Nanobody substitutions against a zinc ribbon domain-containing protein from Anaerotignum sp. MB30-C6

Target sequence: MARYIDADIAEKSLRQYAEQKHANGEIELANGILKAVCKLRTLPSADVKEVVRGGWIEHINSYENYCECSRCGYIPDSPLDETNFCPNCGAGMGVE

Starting nanobody, numbered sequentially along the chain: EVQLVESGGGLVQAGGSLRLSCVASGITFEDNVNAWYRQPPGNERDWVATIFDEIPLYADSVKGRFTVSRDNAKNTLYLQMNSLEPEDTATYYCWDYNNDIWGQGTLVTVSS

This is the structural model for those sequences.
Amino acid sequence: MARYIDADIAEKSLRQYAEQKHANGEIELANGILKAVCKLRTLPSADVKEVVRGGWIEHINSYENYCECSRCGYIPDSPLDETNFCPNCGAGMGVE
Amino acid sequence: EVQLVESGGGLVQAGGSLRLSCVASGITFEDNVNAWYRQPPGNERDWVATIFDEIPLYADSVKGRFTVSRDNAKNTLYLQMNSLEPEDTATYYCWDYNNDIWGQGTLVTVSS
Repeated sequence: MARYIDADIAEKSLRQYAEQKHANGEIELANGILKAVCKLRTLPSADVKEVVRGGWIEHINSYENYCECSRCGYIPDSPLDETNFCPNCGAGMGVE
Repeated sequence: EVQLVESGGGLVQAGGSLRLSCVASGITFEDNVNAWYRQPPGNERDWVATIFDEIPLYADSVKGRFTVSRDNAKNTLYLQMNSLEPEDTATYYCWDYNNDIWGQGTLVTVSS
């Protein structure tokens, strides 16, 4: 199974790590980390799709008992089926 | 074939300014990790500054006084040195981490 990472997040993390090592007087290690960022940039990008964020909008009252996807309007058969992804449009629901 | 050539060193009064240059040939500085080091007379070579993606890091002793930069069109690394002090007297070296290459150095002497 292939693992994918966001290259921009990875570079930012490594740069912050290099800054920490510079602050601690570990200059050669810090600059080696920056050189590793250069090597990461030579790797080809994978062809992947970014997950679009959404959320479940709840309509729960005396007359209504359903939820819907904020992005596409999909309504699950049960209002308790607030899954981590919209099954209709694929929007990610894990973080509100 | 691959060379780094420093220039701009000289004698300057305390409080003065100098700009050092390092011209690369046979390699390209763009996207590389580049640095300035210095070797005071009779002492070990000390790190001064690093630049990568035009983001600099500085030794505490020069922070606020020195500025490292690059002109990628001219393939040239710079060190602007302001508010110079006698303890800044040293031979200054340009370094390219990606190719592990040093220049010959340029001497800076700061008189009191």

All structures and binding effects described here, however plausible, are computed predictions rather than measurements.

Step 1. The starting nanobody is the first template, and it receives D31Y in CDR1 and I55K in CDR2. D31 only grazes the target's C38 and R41, and I55 lightly touches the target's R15. Predicted affinity stays about the same, so the template is kept. Y31 remains as peripheral as the aspartate was, while K55 puts a positive charge near R15. Any repulsion appears to cost little, perhaps because a flexible lysine at the rim can turn toward solvent.

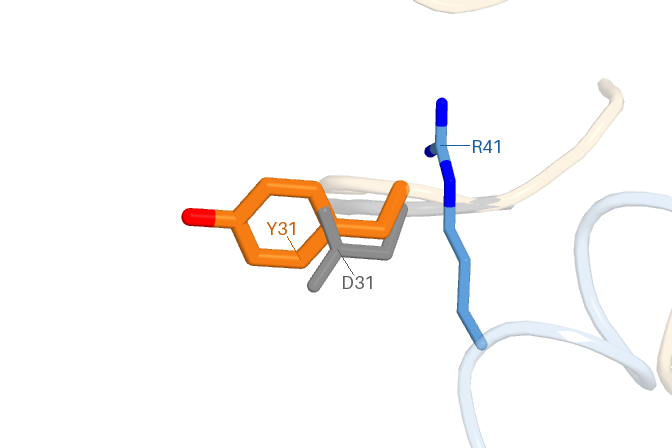
D31Y beside target R41, with the old side chain in gray, the new one in orange and target residues in blue. Here and below, any dashes link polar atoms that lie close in one sampled model; the text counts only contacts that most of the models share.

Step 2. N98Y changes a CDR3 asparagine that brushes the target's K35 and C38. Predicted affinity decreases, and the substitution is dropped. The variant has no reliable modelled pose. Such light original contacts do not explain the loss, though an aromatic ring may be too bulky here.

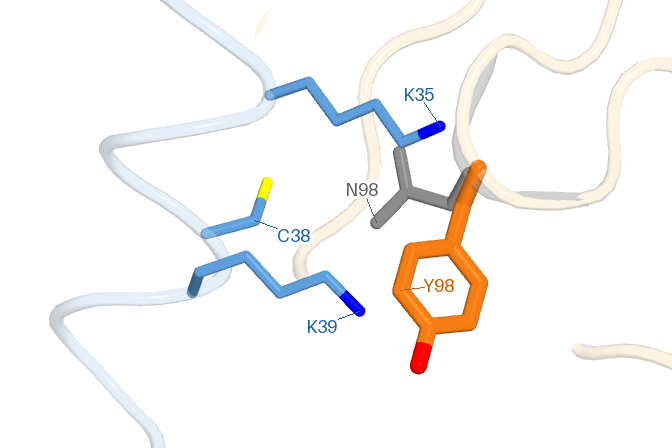
N98Y with target K35, C38 and K39.

Step 3. F52D in CDR2 is paired with N98S in CDR3. F52 rests against the target's R15, L34, V37, C38 and R41, while N98 is at the fringe near K35 and C38. The pair lowers predicted affinity and is discarded. No dependable complex emerges. Replacing a ring on a largely nonpolar patch with a small charged group is the likelier cause, but the serine may contribute.

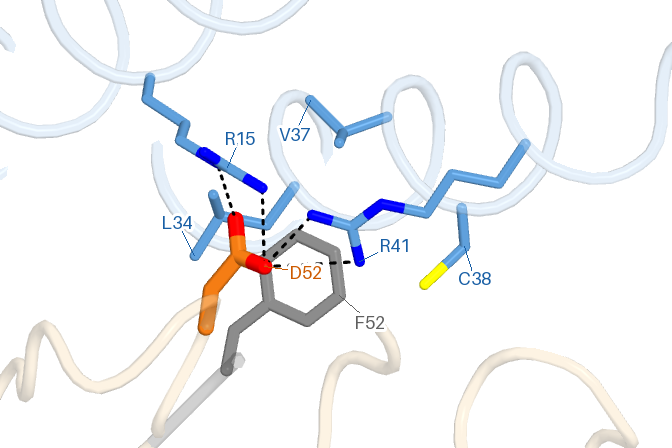
F52D with target R15, L34, V37, C38 and R41.

Step 4. The substitutions are T50E in CDR2 and D100E in CDR3. T50 sits against the target's N31 and hydrogen-bonds to it, and D100 forms a salt bridge with the target's K35. A decrease in predicted affinity leaves the template in place. The binding mode becomes uncertain. Glutamate may be too long and too charged for the threonine's site, or the extra methylene at 100 may disturb the salt bridge.

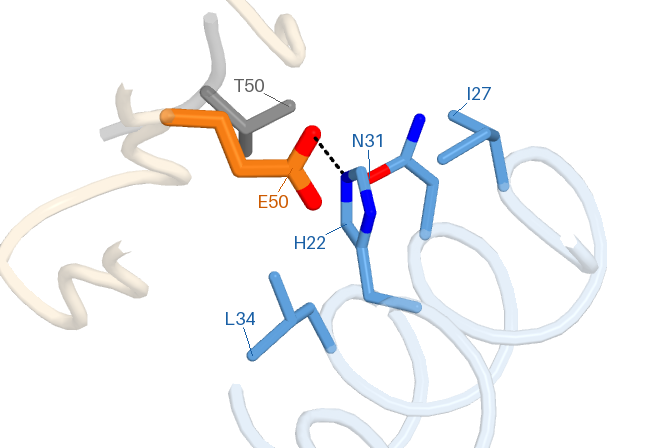
T50E with target H22, I27, N31 and L34.

Step 5. V33W in CDR1 comes with T50K. V33 lies against the target's L34, and T50 holds its hydrogen bond to the target's N31. Predicted affinity decreases, and neither change is kept. The nanobody cannot be placed with confidence. Both replacements are much larger than the originals, so crowding is plausible, though their effects cannot be separated.

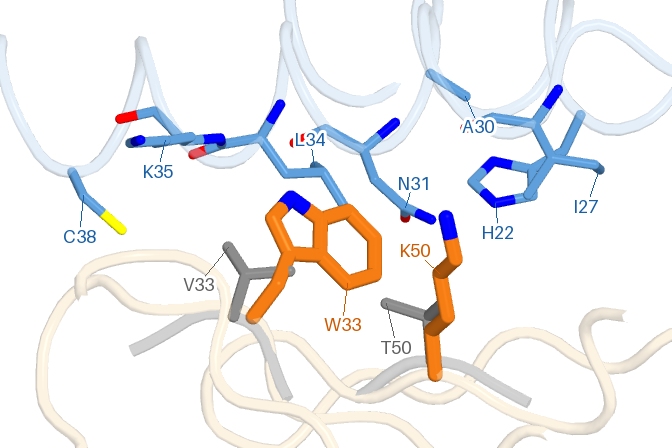
V33W and T50K with nearby target residues including H22, N31, L34 and K35.

Step 6. D31N removes the charge from the CDR1 aspartate that skims the target's C38 and R41. There is no appreciable change in predicted affinity, and the template stands. The asparagine makes the same faint contacts. Elsewhere, the binder's D53 stops packing against target R15, and its D100 loses the salt bridge to target K35. Together with step 1, this suggests that binder position 31 matters little in this pose.

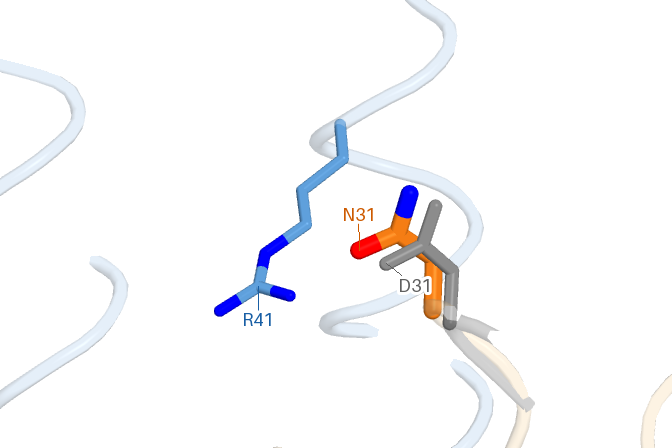
D31N beside target R41.

Step 7. D53E and E54D exchange neighbouring acidic residues in CDR2. D53 leans on the target's R15 and forms salt bridges with R15 and R41, whereas E54 has no lasting contact. Predicted affinity increases greatly, and this variant becomes the template. The nanobody shifts on the target, with E53 now against C38 and D54 taking over the salt bridge to R41. The binder's W47 trades target I27 for E19, T50 hydrogen-bonds to target H22, and F52 reaches target K35. The contact of binder V33 with target L34 disappears, as does the hydrogen bond from binder Y37 to target E28. Since net charge is unchanged, the gain probably comes from where the carboxylates sit and the pose this allows. Neither substitution can be credited alone.

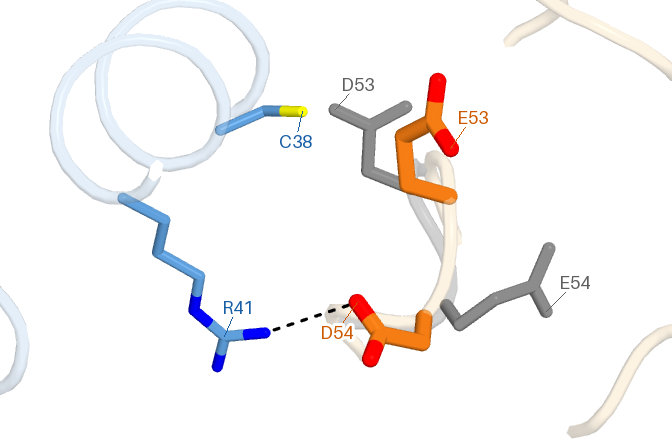
D53E and E54D with target C38 and R41.

Step 8. I55V shortens a CDR2 side chain that, in the shifted pose, nestles among the target's R15, L34, V37, C38 and R41. The result is an increase in predicted affinity, and V55 enters the template. Valine touches the same residues, so the contacts alone do not explain the gain. It may fit the patch with less strain while remaining branched and nonpolar.

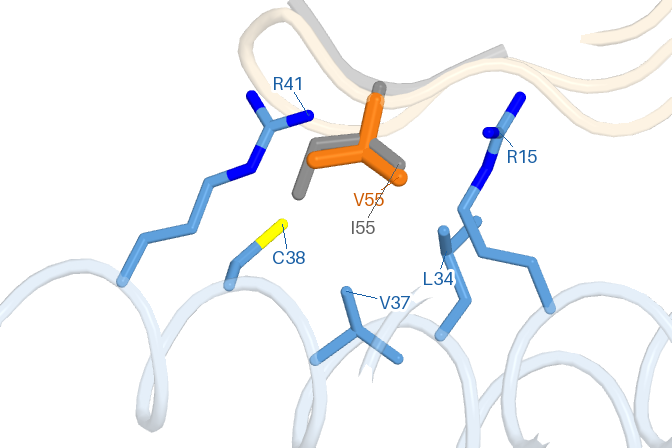
I55V with target R15, L34, V37, C38 and R41.

Step 9. F52Y and L57F are both in CDR2. F52 now covers the target's L34, K35 and C38, and L57 is seated among the target's R15, A18, E19 and L34. Predicted affinity decreases sharply, and the template is retained. The pose moves again: Y52 leaves L34 and hydrogen-bonds to target K39, while F57 slides away from A18 and E19 toward V37 and C38. The binder's V33 gains target K35, and its Y37 gains H22 and I27, but the T50 hydrogen bond to H22 and the D54 salt bridge to R41 are lost. The larger side chains seem to force an arrangement whose new contacts do not repay the old ones.

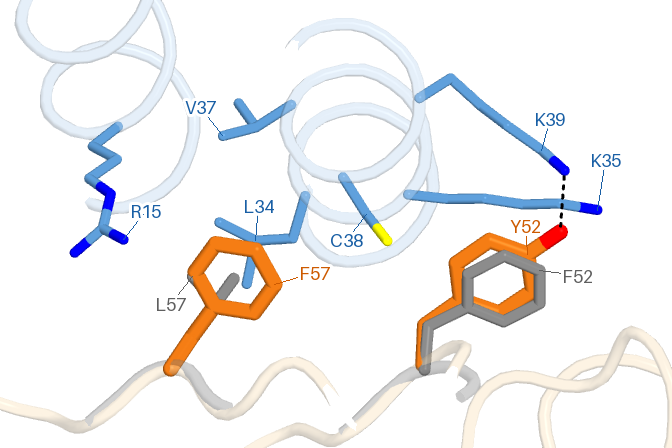
L57F and F52Y with target R15, L34, K35, V37, C38 and K39.

Step 10. V33I in CDR1 is combined with N98D in CDR3. V33 only just reaches the target's N31 and K35, and N98 has no persistent contact in this pose. Predicted affinity increases, and both substitutions join the template. I33 now packs against N31 and K35, and D98 comes into light contact with K35. The binder's T50 keeps its hydrogen bond to target H22 but no longer packs against it. Isoleucine's extra carbon may fill a gap and the aspartate may complement the lysine's charge, but the share of each is unknown.

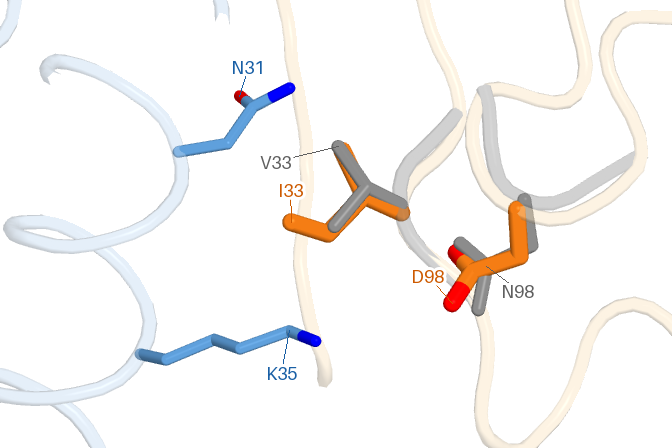
V33I and N98D with target N31 and K35.

Step 11. L57R is made together with D98M. L57 occupies the site formed by the target's R15, A18, E19 and L34, and D98 grazes the target's K35. A large decrease in predicted affinity follows, and the pair is set aside. No convincing pose is found. Although arginine could in principle pair with E19, it also brings a long, charged side chain near R15 and nonpolar L34. Losing the negative charge near K35 may add to the cost.

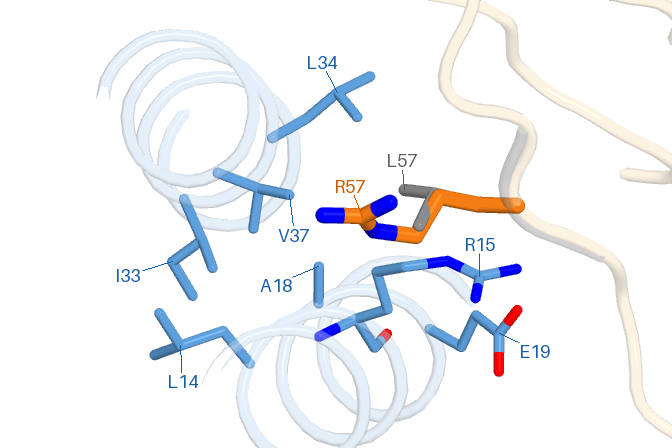
L57R with nearby target residues including R15, A18, E19 and L34.

Step 12. I33L accompanies L57F. The binder's I33 rests on the target's N31 and K35, and L57 on the target's R15, A18, E19 and L34. Predicted affinity decreases steeply, so the template is unchanged. The complex is too uncertain to assign contacts. Both positions stay hydrophobic, which points to shape, either the altered branching at 33 or the ring at 57.

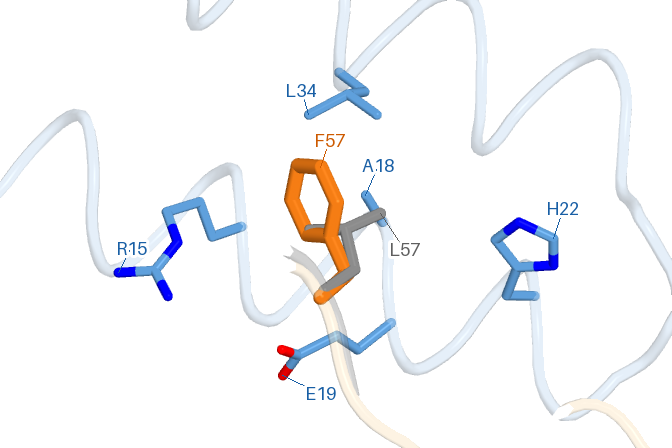
L57F with target R15, A18, E19, H22 and L34.

Step 13. L57F is tested alone, replacing the leucine that contacts the target's R15, A18, E19 and L34. Predicted affinity falls a long way, and leucine stays. The variant has no trustworthy pose. A rigid ring probably cannot fit the leucine's site. This substitution is enough to account for step 12, leaving the effect of I33L unknown.

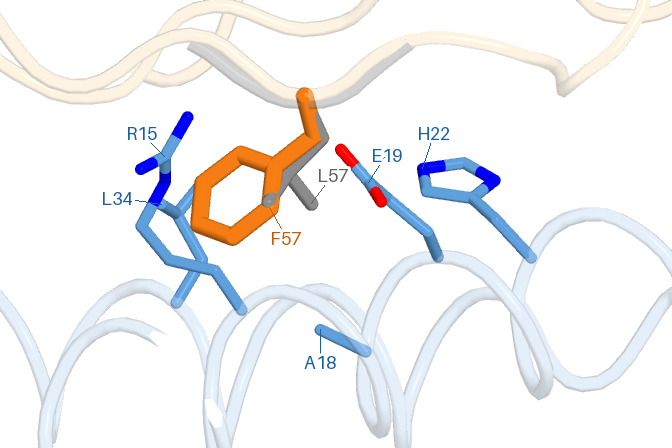
L57F with target R15, A18, E19, H22 and L34.

Step 14. V55A is added to the template along with L57F. V55 contacts the target's R15, L34, V37, C38 and R41, next to L57 on R15, A18, E19 and L34. Again predicted affinity decreases greatly, and neither is carried forward. The docking remains unresolved. Shrinking the neighbour does not rescue the phenylalanine, and may itself remove useful packing.

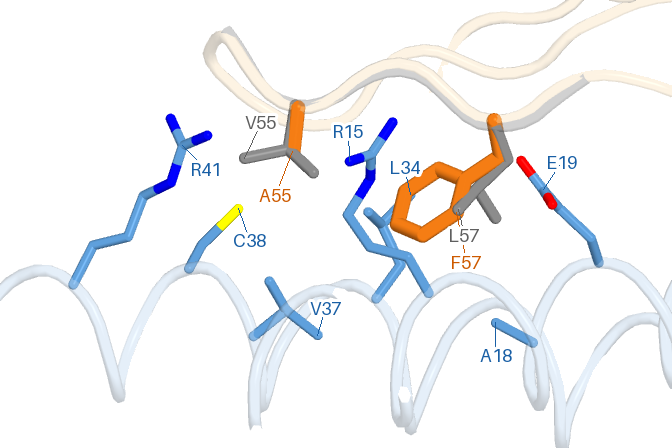
L57F and V55A with target R15, A18, E19, L34, V37, C38 and R41.

Step 15. L57Q puts a polar amide in place of the leucine lying against the target's R15, A18, E19 and L34. It causes a large decrease in predicted affinity and is not kept. No pose is well supported. Glutamine is near leucine in size, so the site probably needs nonpolar surface as well as a suitable shape.

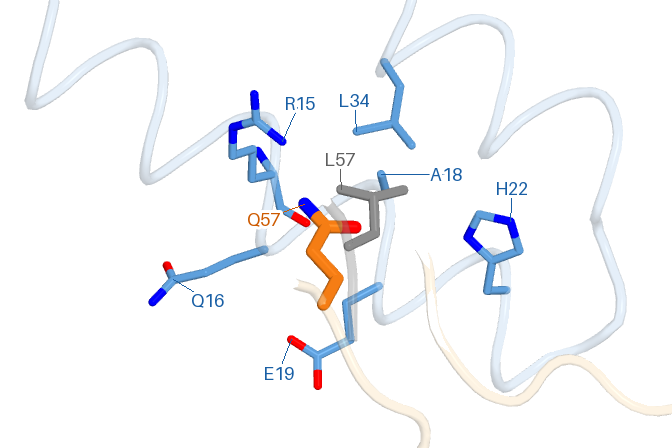
L57Q with target R15, Q16, A18, E19, H22 and L34.

Step 16. T50A and L57M are made together. T50 hydrogen-bonds to the target's H22, and L57 fills its site between the target's R15, A18, E19 and L34. Predicted affinity decreases markedly, and the template remains. The model gives no reliable placement. Alanine lacks threonine's hydroxyl, and methionine is nonpolar but unbranched and more flexible than leucine. Either could be responsible.

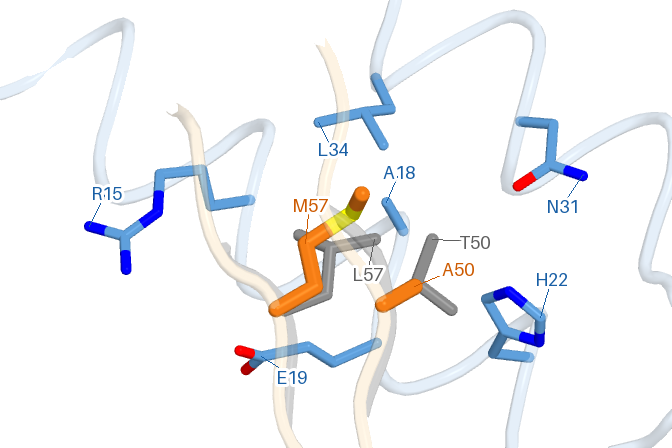
L57M and T50A with target R15, A18, E19, H22, N31 and L34.

Step 17. F52Y, this time alone, adds a hydroxyl to the ring lying on the target's L34, K35 and C38. The decrease in predicted affinity is large, so phenylalanine is retained. Y52 still touches K35 and C38 but loses L34, as in step 9. Accommodating the hydroxyl probably draws the ring off this hydrophobic contact.

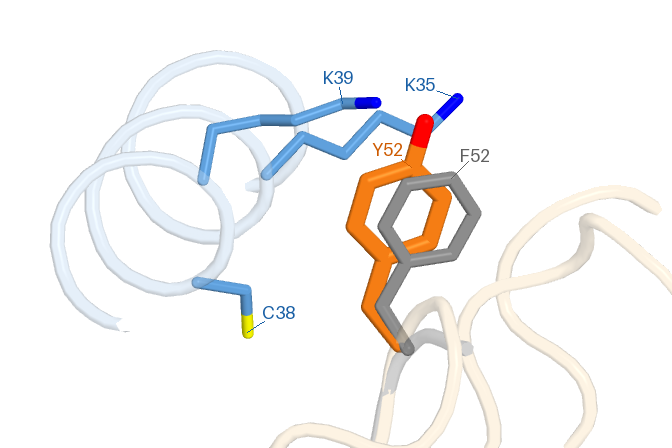
F52Y with target K35, C38 and K39.

Step 18. I33N replaces the CDR1 isoleucine that presses against the target's N31 and K35. Predicted affinity decreases strongly, and the substitution is dropped. No credible pose remains. Although both target residues are polar, the binder seems to need nonpolar packing here, probably in part against the aliphatic stem of the lysine.

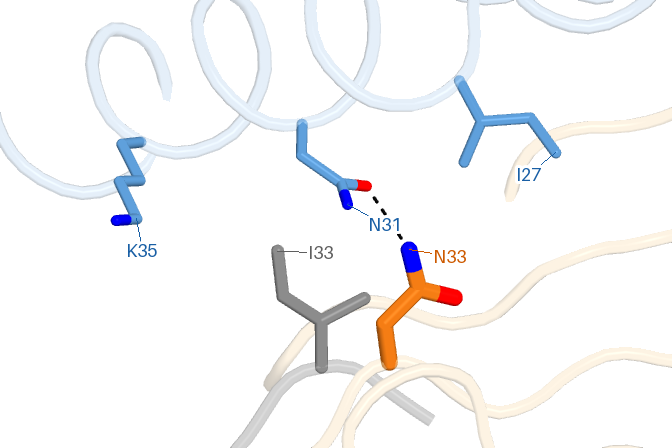
I33N with target I27, N31 and K35.

The best design overall is the template from step 10, which carries V33I, D53E, E54D, I55V and N98D. Its predicted affinity is far higher than that of the starting nanobody, and its modelled interface is moderately confident.

Final sequence: EVQLVESGGGLVQAGGSLRLSCVASGITFEDNINAWYRQPPGNERDWVATIFEDVPLYADSVKGRFTVSRDNAKNTLYLQMNSLEPEDTATYYCWDYDNDIWGQGTLVTVSS

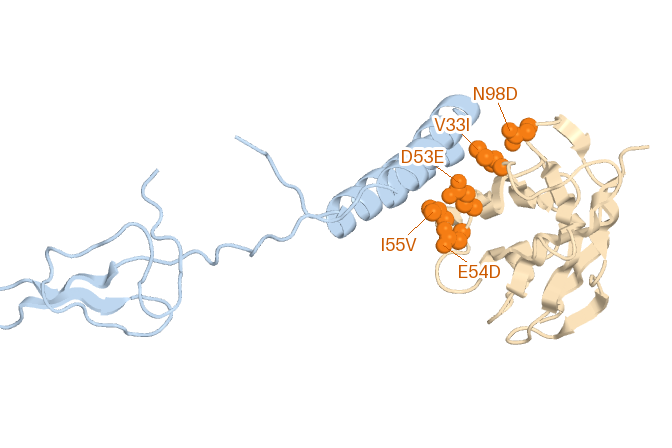
The final complex, with the target in pale blue, the binder in pale orange and side chains that differ from the start as orange spheres.

The predictions favor a binder that covers the target's helical surface around L34, V37 and C38 with closely fitted nonpolar side chains, mostly from CDR2. These are phenylalanine at binder position 52, valine at 55, and leucine at 57, which extends the contact to target R15, A18 and E19. Isoleucine at binder position 33 adds packing on target N31 and K35.

Polar contacts surround this core. The favored acidic pair is the binder's E53 followed by D54, with the aspartate bridging to target R41, while T50 hydrogen-bonds to target H22. Aspartate at binder position 98 is compatible with nearby target K35, though its own contribution is untested. Among other unchanged binder residues, P56 and Y58 make backbone hydrogen bonds to target R15 and E19 respectively, and K63 forms a salt bridge with E19. The binder's W47 rests on target E19 and H22, W95 on I27, and Y97 on I27 and N31.

The clearest things to avoid, according to the predictions, are a ring or a polar amide at binder position 57, tyrosine at 52 and asparagine at 33. Tyrosine at 98 is also disfavored in the starting design. Every variant that alters T50 has lower predicted affinity, but each includes a second substitution, so the case for keeping that threonine is less certain.